The surface this binder covers combines the side of a helix, an exposed strand and neighbouring loops, with charged side chains scattered among hydrophobic ones. It belongs to a MoaD/ThiS family protein from Thermogladius, and the binder is a nanobody.

Target sequence: MLEVYIKAYGVLGDYVREGRYTFREGVTVRELVETLVPLEVRRRFSIVVFVNDEPAPESRVVYNGDRVVLLPPSSGG

Starting nanobody: QVQLVESGGGSVQAGGSLRLSCAASGNTSSLYIMGWFRQGPGKEREGVASIFKRGGIMYYTDSVKGRFTISQDNAKNTIYLQMNSLKPEDTAMYFCAGRVRRSPDPLDESDYDYWGRGTQVTVSS

Every structure here, and every gain, loss or lack of change, is a computational estimate rather than a measurement. Numbering runs sequentially along each chain, with no antibody scheme, and substitutions are always in the binder. Each candidate is made from the best design so far, the incumbent, and compared with it.

What happens with I to L at position 57, R to Y at position 102 and P to Q at position 106? In CDR2, I57 nestles against target Y21, F23, L32 and T35, while in CDR3, R102 touches target P38 and P106 touches target R17. The combination is predicted to diminish binding sharply, so the starting design stays. The candidate cannot be placed reliably on the target, and the blame cannot be divided among its substitutions.

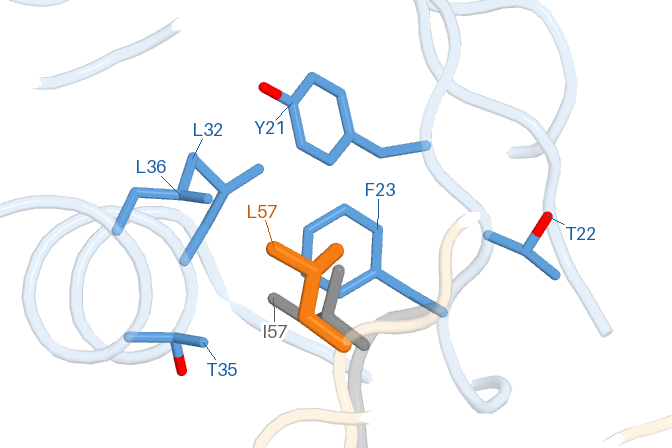
I to L at position 57, with the old side chain in gray, the new in orange, and target residues including Y21, F23, L32 and T35 in blue. Each close-up shows one of several predicted models, with close polar atoms joined by dashes; only those that persist from model to model count as bonds in the text.

How does D to Y at position 105 fare? This CDR3 aspartate lies against target R17 and forms a salt bridge with it. Predicted binding falls steeply, and no dependable binding geometry emerges. Tyrosine can stack on arginine, but it is bulky and uncharged, so it is probably a poor replacement for the charge pair.

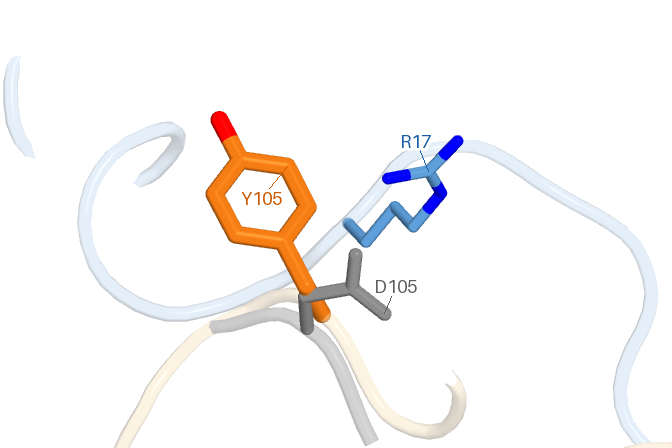
D to Y at position 105, beside target R17.

What about Y to R at position 32 with Y to T at position 59? Y32, in CDR1, hydrogen-bonds to the backbone of target T35. Y59, in CDR2, covers target R17, R20 and Y21 and hydrogen-bonds to R17. The pair is predicted to diminish binding greatly, leaving the arrangement of the complex uncertain. Threonine may be too short to span that surface, though the new arginine could also be responsible.

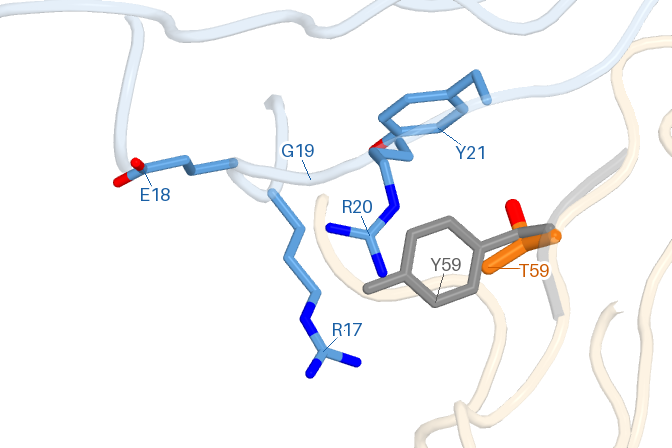
Y to T at position 59, laid onto the earlier design's pose near target R17, R20 and Y21.

What does F to L at position 52 do? The CDR2 phenylalanine rests on target T35 and L36, at the end of the helix. Although the side chain stays hydrophobic, a large loss of binding is predicted, with no trustworthy placement. The site seems to need the breadth of an aromatic ring.

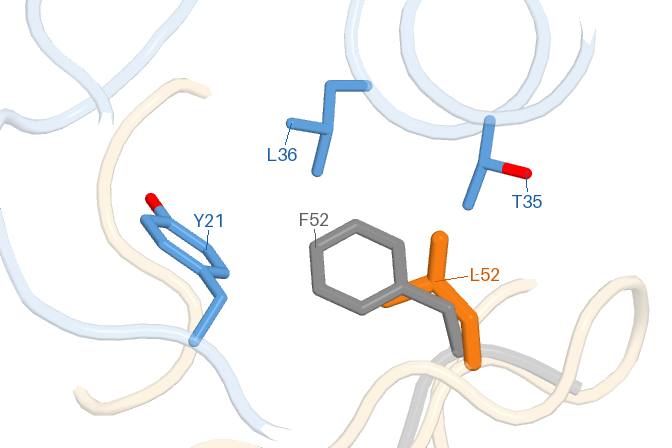
F to L at position 52, overlaid on the earlier pose with target Y21, T35 and L36.

What follows from R to P at position 102, where the arginine leans on target P38? This substitution is predicted to boost binding, and the candidate becomes the incumbent. Proline keeps the P38 contact, and elsewhere binder K65 no longer sits near the similarly charged target R20. The arginine had no salt bridge, so a nonpolar ring may offer the same packing without the cost of bringing a charge along.

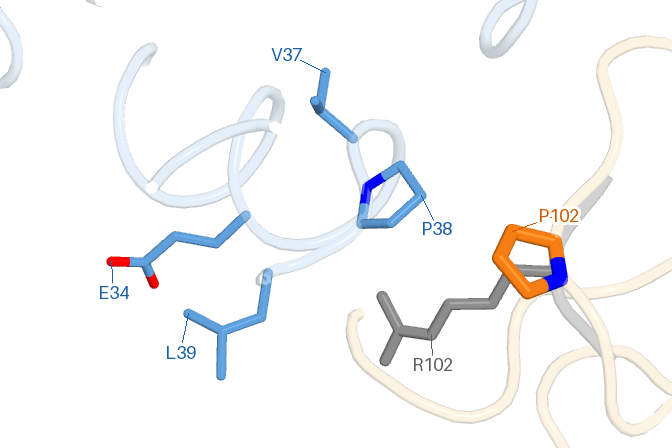
R to P at position 102, near target V37, P38 and L39.

How do I to L at position 33, G to Y at position 55 and P to W at position 102 work together? I33, in CDR1, has no lasting target contact, G55, in CDR2, grazes target T35, and P102 meets target P38. The trio is predicted to boost binding, and all three pass into the new incumbent.

Y55 now lies on target E31 and hydrogen-bonds to target E34. W102 spreads across target Y15, L36 and P38 and hydrogen-bonds to the L36 backbone. Binder R54 is no longer near the like charge of target R42, though some packing on target D14 and L36 is lost elsewhere. Both aromatics plausibly help by covering more surface, but their shares cannot be separated here.

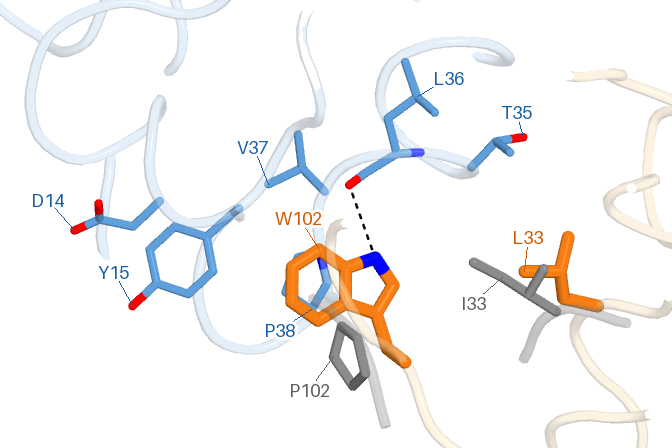
P to W at position 102 and I to L at position 33, with target Y15, L36 and P38.

What comes of F to I at position 52, I to D at position 57 and Y to F at position 59? F52 touches target T35 and L36, I57 touches target Y21, F23, L32 and T35, and Y59 lies on target Y21 and R17, hydrogen-bonding to the latter. Binding is predicted to diminish severely, and the complex has no reliable structure. Burying a charge at 57, removing the ring at 52 and removing the hydroxyl at 59 are all plausible causes.

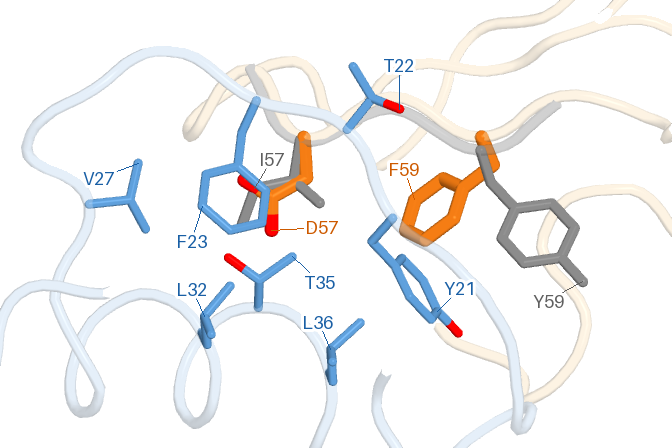
I to D at position 57 and Y to F at position 59, superimposed on the earlier pose with target Y21, F23 and L32.

Where do Y to L at position 55 and W to P at position 102 lead? The tyrosine engages target E31 and E34, and the tryptophan target Y15, L36 and P38. This candidate is predicted to diminish binding and is dropped. Leucine retains only E31 and proline only P38, neither with a hydrogen bond, while binder I57 loses target L32. The smaller side chains probably give up useful packing and polar contacts.

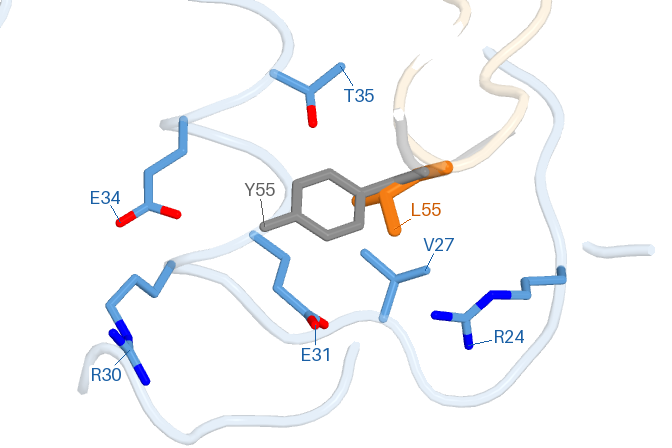
Y to L at position 55, near target E31, E34 and T35.

What is the effect of P to A at position 104 with P to V at position 106? P104 sits against target Y15 and shares a backbone hydrogen bond with target R17, on which P106 rests. The prediction is diminished binding. Alanine touches target Y15 and V16 but lacks the backbone bond, and valine only brushes R17. One or both prolines may hold CDR3 in a shape that suits this target loop.

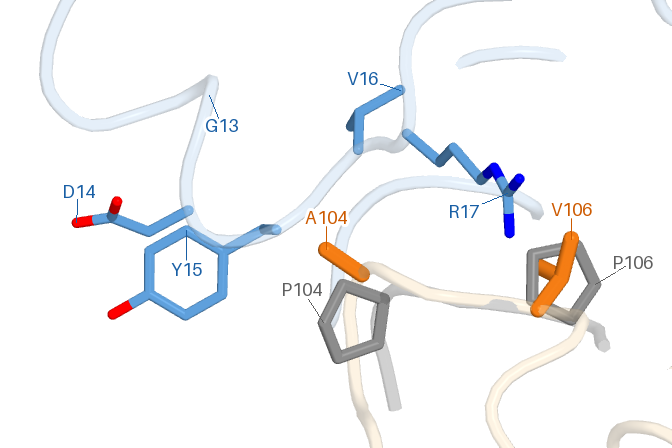
P to A at position 104 and P to V at position 106, along target Y15, V16 and R17.

How does S to G at position 103 compare? This CDR3 serine makes no persistent contact with the target. Predicted binding is essentially unchanged, and the incumbent stays. Glycine makes no lasting contact either, which suggests that the serine side chain contributes little.

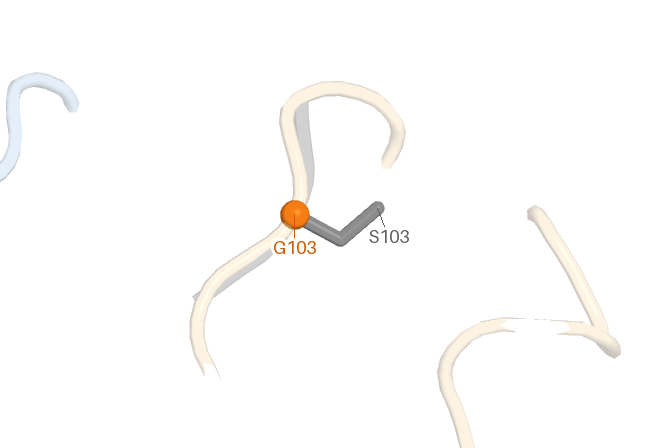
S to G at position 103, with no target residue near enough to draw.

What if F to L at position 52 comes with G to R at position 56? F52 lies on target T35 and L36, while G56 skims target T22 and F23. Together they are predicted to diminish binding heavily, with no credible placement of the nanobody. The leucine did similar damage alone, so little can be learned about the arginine.

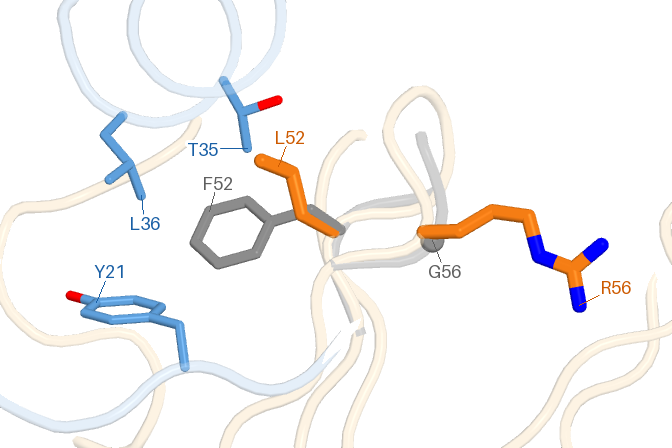
F to L at position 52 and G to R at position 56, laid onto the earlier pose with target Y21, T35 and L36.

And F to Y at position 52 with S to G at position 103? Again the phenylalanine contacts target T35 and L36, and the serine has no regular partner. This pair is predicted to boost binding, and both enter the incumbent. Y52 keeps the same neighbours, G103 stays clear of the target, and binder Y59 regains contact with target R20. Since the glycine was neutral alone, the tyrosine is the likelier contributor. It preserves the ring, but the contacts do not explain what its hydroxyl adds.

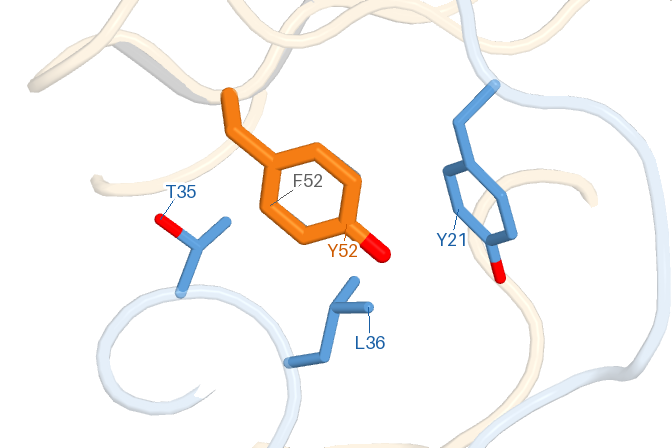
F to Y at position 52, beside target Y21, T35 and L36.

What results from Y to S at position 55? The tyrosine presses on target E31 and hydrogen-bonds to target E34. Serine is predicted to diminish binding drastically, and the binding geometry becomes uncertain. A hydroxyl alone is apparently insufficient without the ring that packs on the helix and carries it out to E34.

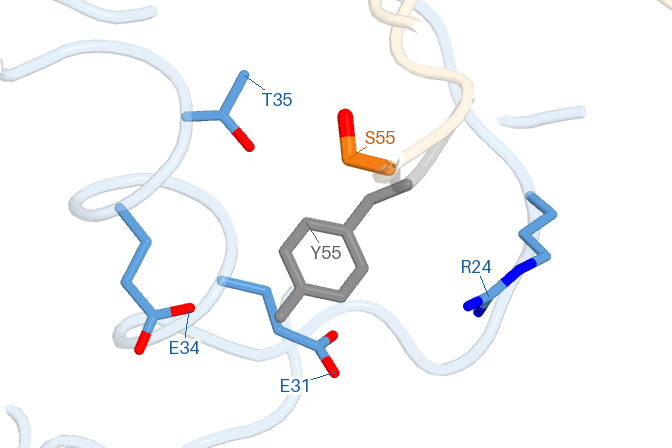
Y to S at position 55, overlaid on the earlier pose with target E31, E34 and T35.

How do Y to F at position 55 and I to L at position 57 fare? Y55 meets target E31 and E34, and I57 meets target Y21, F23, L32 and T35. Predicted binding drops far below the incumbent's. Phenylalanine keeps E31 but cannot hydrogen-bond to E34, which pairs with binder R54 instead, and leucine trades target Y21 for L36. The missing hydroxyl, the altered branching or both could account for the loss.

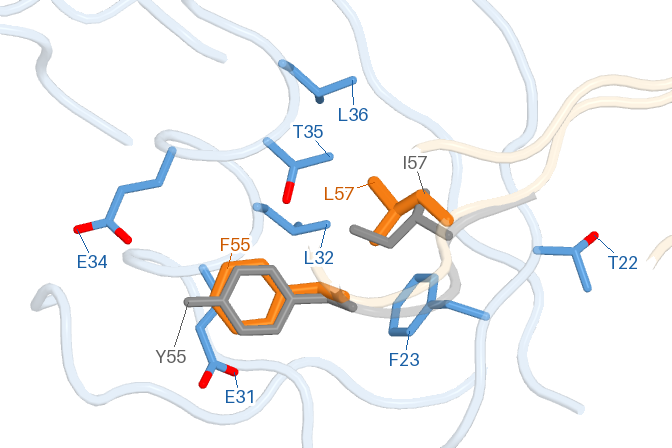
I to L at position 57 and Y to F at position 55, with target F23, E31, L32 and E34.

What about Y to L at position 55 plus D to L at position 105? The tyrosine lies on target E31 and bonds to E34, and the aspartate pairs with target R17. These substitutions are predicted to diminish binding greatly. The leucines still touch E31 and R17, but the hydrogen bond and salt bridge are gone, along with packing on target L32 and R20. Hydrophobic contact seems a poor substitute at these charged sites, even with binder R54 bridging to E34.

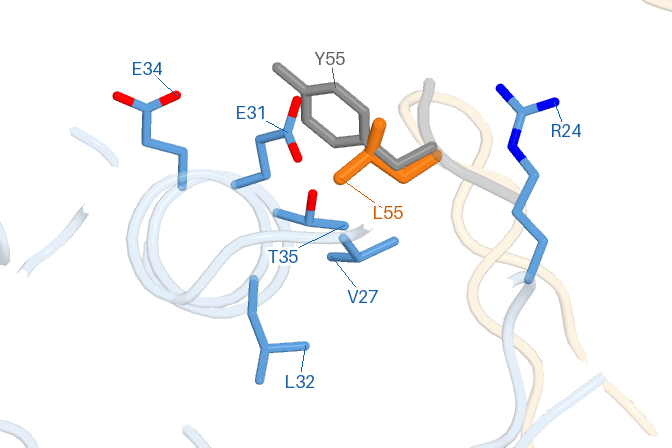
Y to L at position 55, near target E31, L32 and E34.

What happens with Y to F at position 52, G to M at position 56 and P to Y at position 106? Y52 rests on target T35 and L36, G56 just reaches target T22 and F23, and P106 contacts target R17. A steep decline in binding is predicted. F52 and M56 keep the old contacts, while Y106 packs against and hydrogen-bonds to target R17 and Y21. However, the nanobody shifts, and R17 loses its backbone bond to binder P104 and its packing with binder D105. Added bulk may displace more than it contributes.

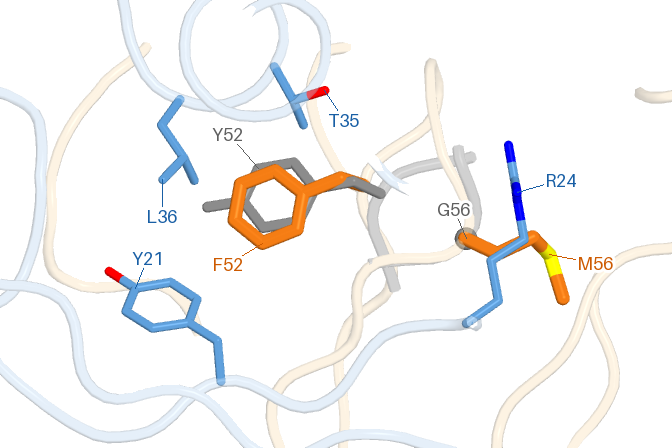
Y to F at position 52 and G to M at position 56, with target Y21, R24, T35 and L36.

What do D to E at position 105 and P to M at position 106 bring? Both original residues lie against target R17, the aspartate through a salt bridge as well. The candidate is predicted to diminish binding strongly. Glutamate keeps the bridge without the packing, methionine touches target R17 and Y21, and salt bridges appear elsewhere. Yet the backbone bond between binder P104 and R17 again disappears, hinting that a close fit here matters more than extra contacts.

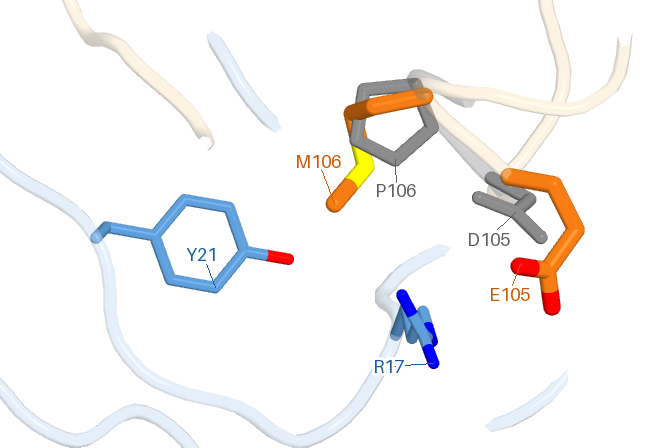
P to M at position 106 and D to E at position 105, beside target R17 and Y21.

How does Y to W at position 55 turn out? The tyrosine has its ring on target E31 and a hydrogen bond to target E34. Tryptophan is predicted to diminish binding by a wide margin. It still covers E31 but makes no bond to E34, so a well-placed hydroxyl probably counts for more than ring size.

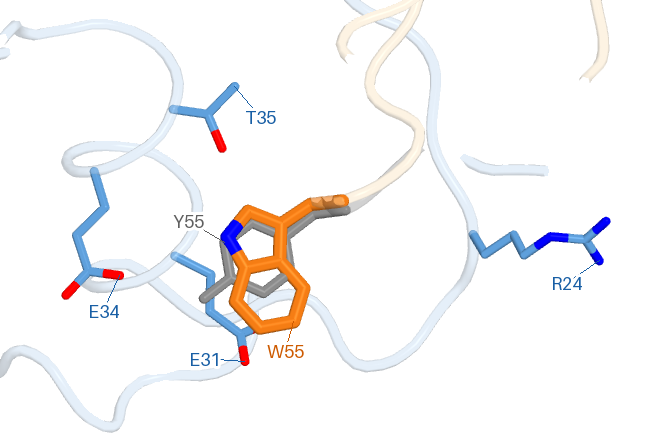
Y to W at position 55, near target E31, E34 and T35.

The best design overall is the incumbent carrying I to L at position 33, F to Y at position 52, G to Y at position 55, R to W at position 102 and S to G at position 103. Together these are predicted to boost binding greatly over the start, and the interface is modelled with confidence.

Final nanobody: QVQLVESGGGSVQAGGSLRLSCAASGNTSSLYLMGWFRQGPGKEREGVASIYKRYGIMYYTDSVKGRFTISQDNAKNTIYLQMNSLKPEDTAMYFCAGRVRWGPDPLDESDYDYWGRGTQVTVSS

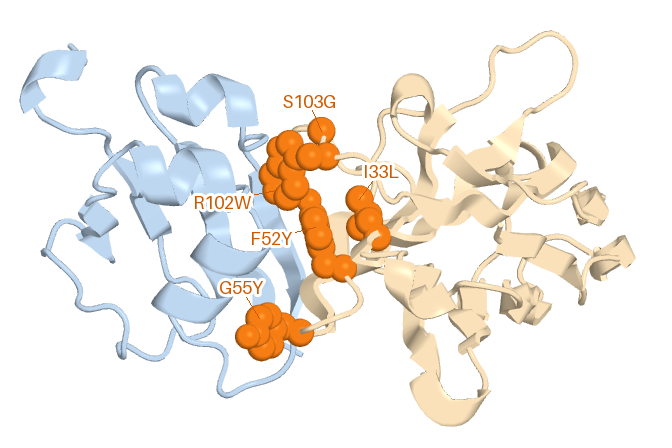
The whole final complex, with the target in pale blue, the binder in pale orange and side chains that differ from the start as orange spheres.

Along the target's helix and strand, the predictions favor a CDR2 rich in aromatics. Position 52 needs a ring against target T35 and L36, preferably tyrosine. Position 55 does best with tyrosine, the only residue tried that both covers target E31 and hydrogen-bonds to E34. The favored design also keeps I57 in the hydrophobic patch around target F23 and L32, M58 paired by its backbone with target T22, and Y59 across target R17, G19, R20 and Y21. The evidence for these is thinner, since 57 and 59 change only alongside other positions and 58 never changes.

In CDR3, the predictions favor P104, D105 and P106 around target R17, supplying a backbone hydrogen bond, a negative charge and compact packing. Position 102 appears to suit a nonpolar ring on target P38, the one contact tryptophan retains in the final model, while position 103 accepts serine or glycine. They argue against removing the ring at 52, replacing the tyrosine at 55 or neutralizing 105, and more tentatively against a charge at 57 or bulk at 106. New contacts are not expected to help if they cost the binder its hydrogen bonds to target R17 and E34.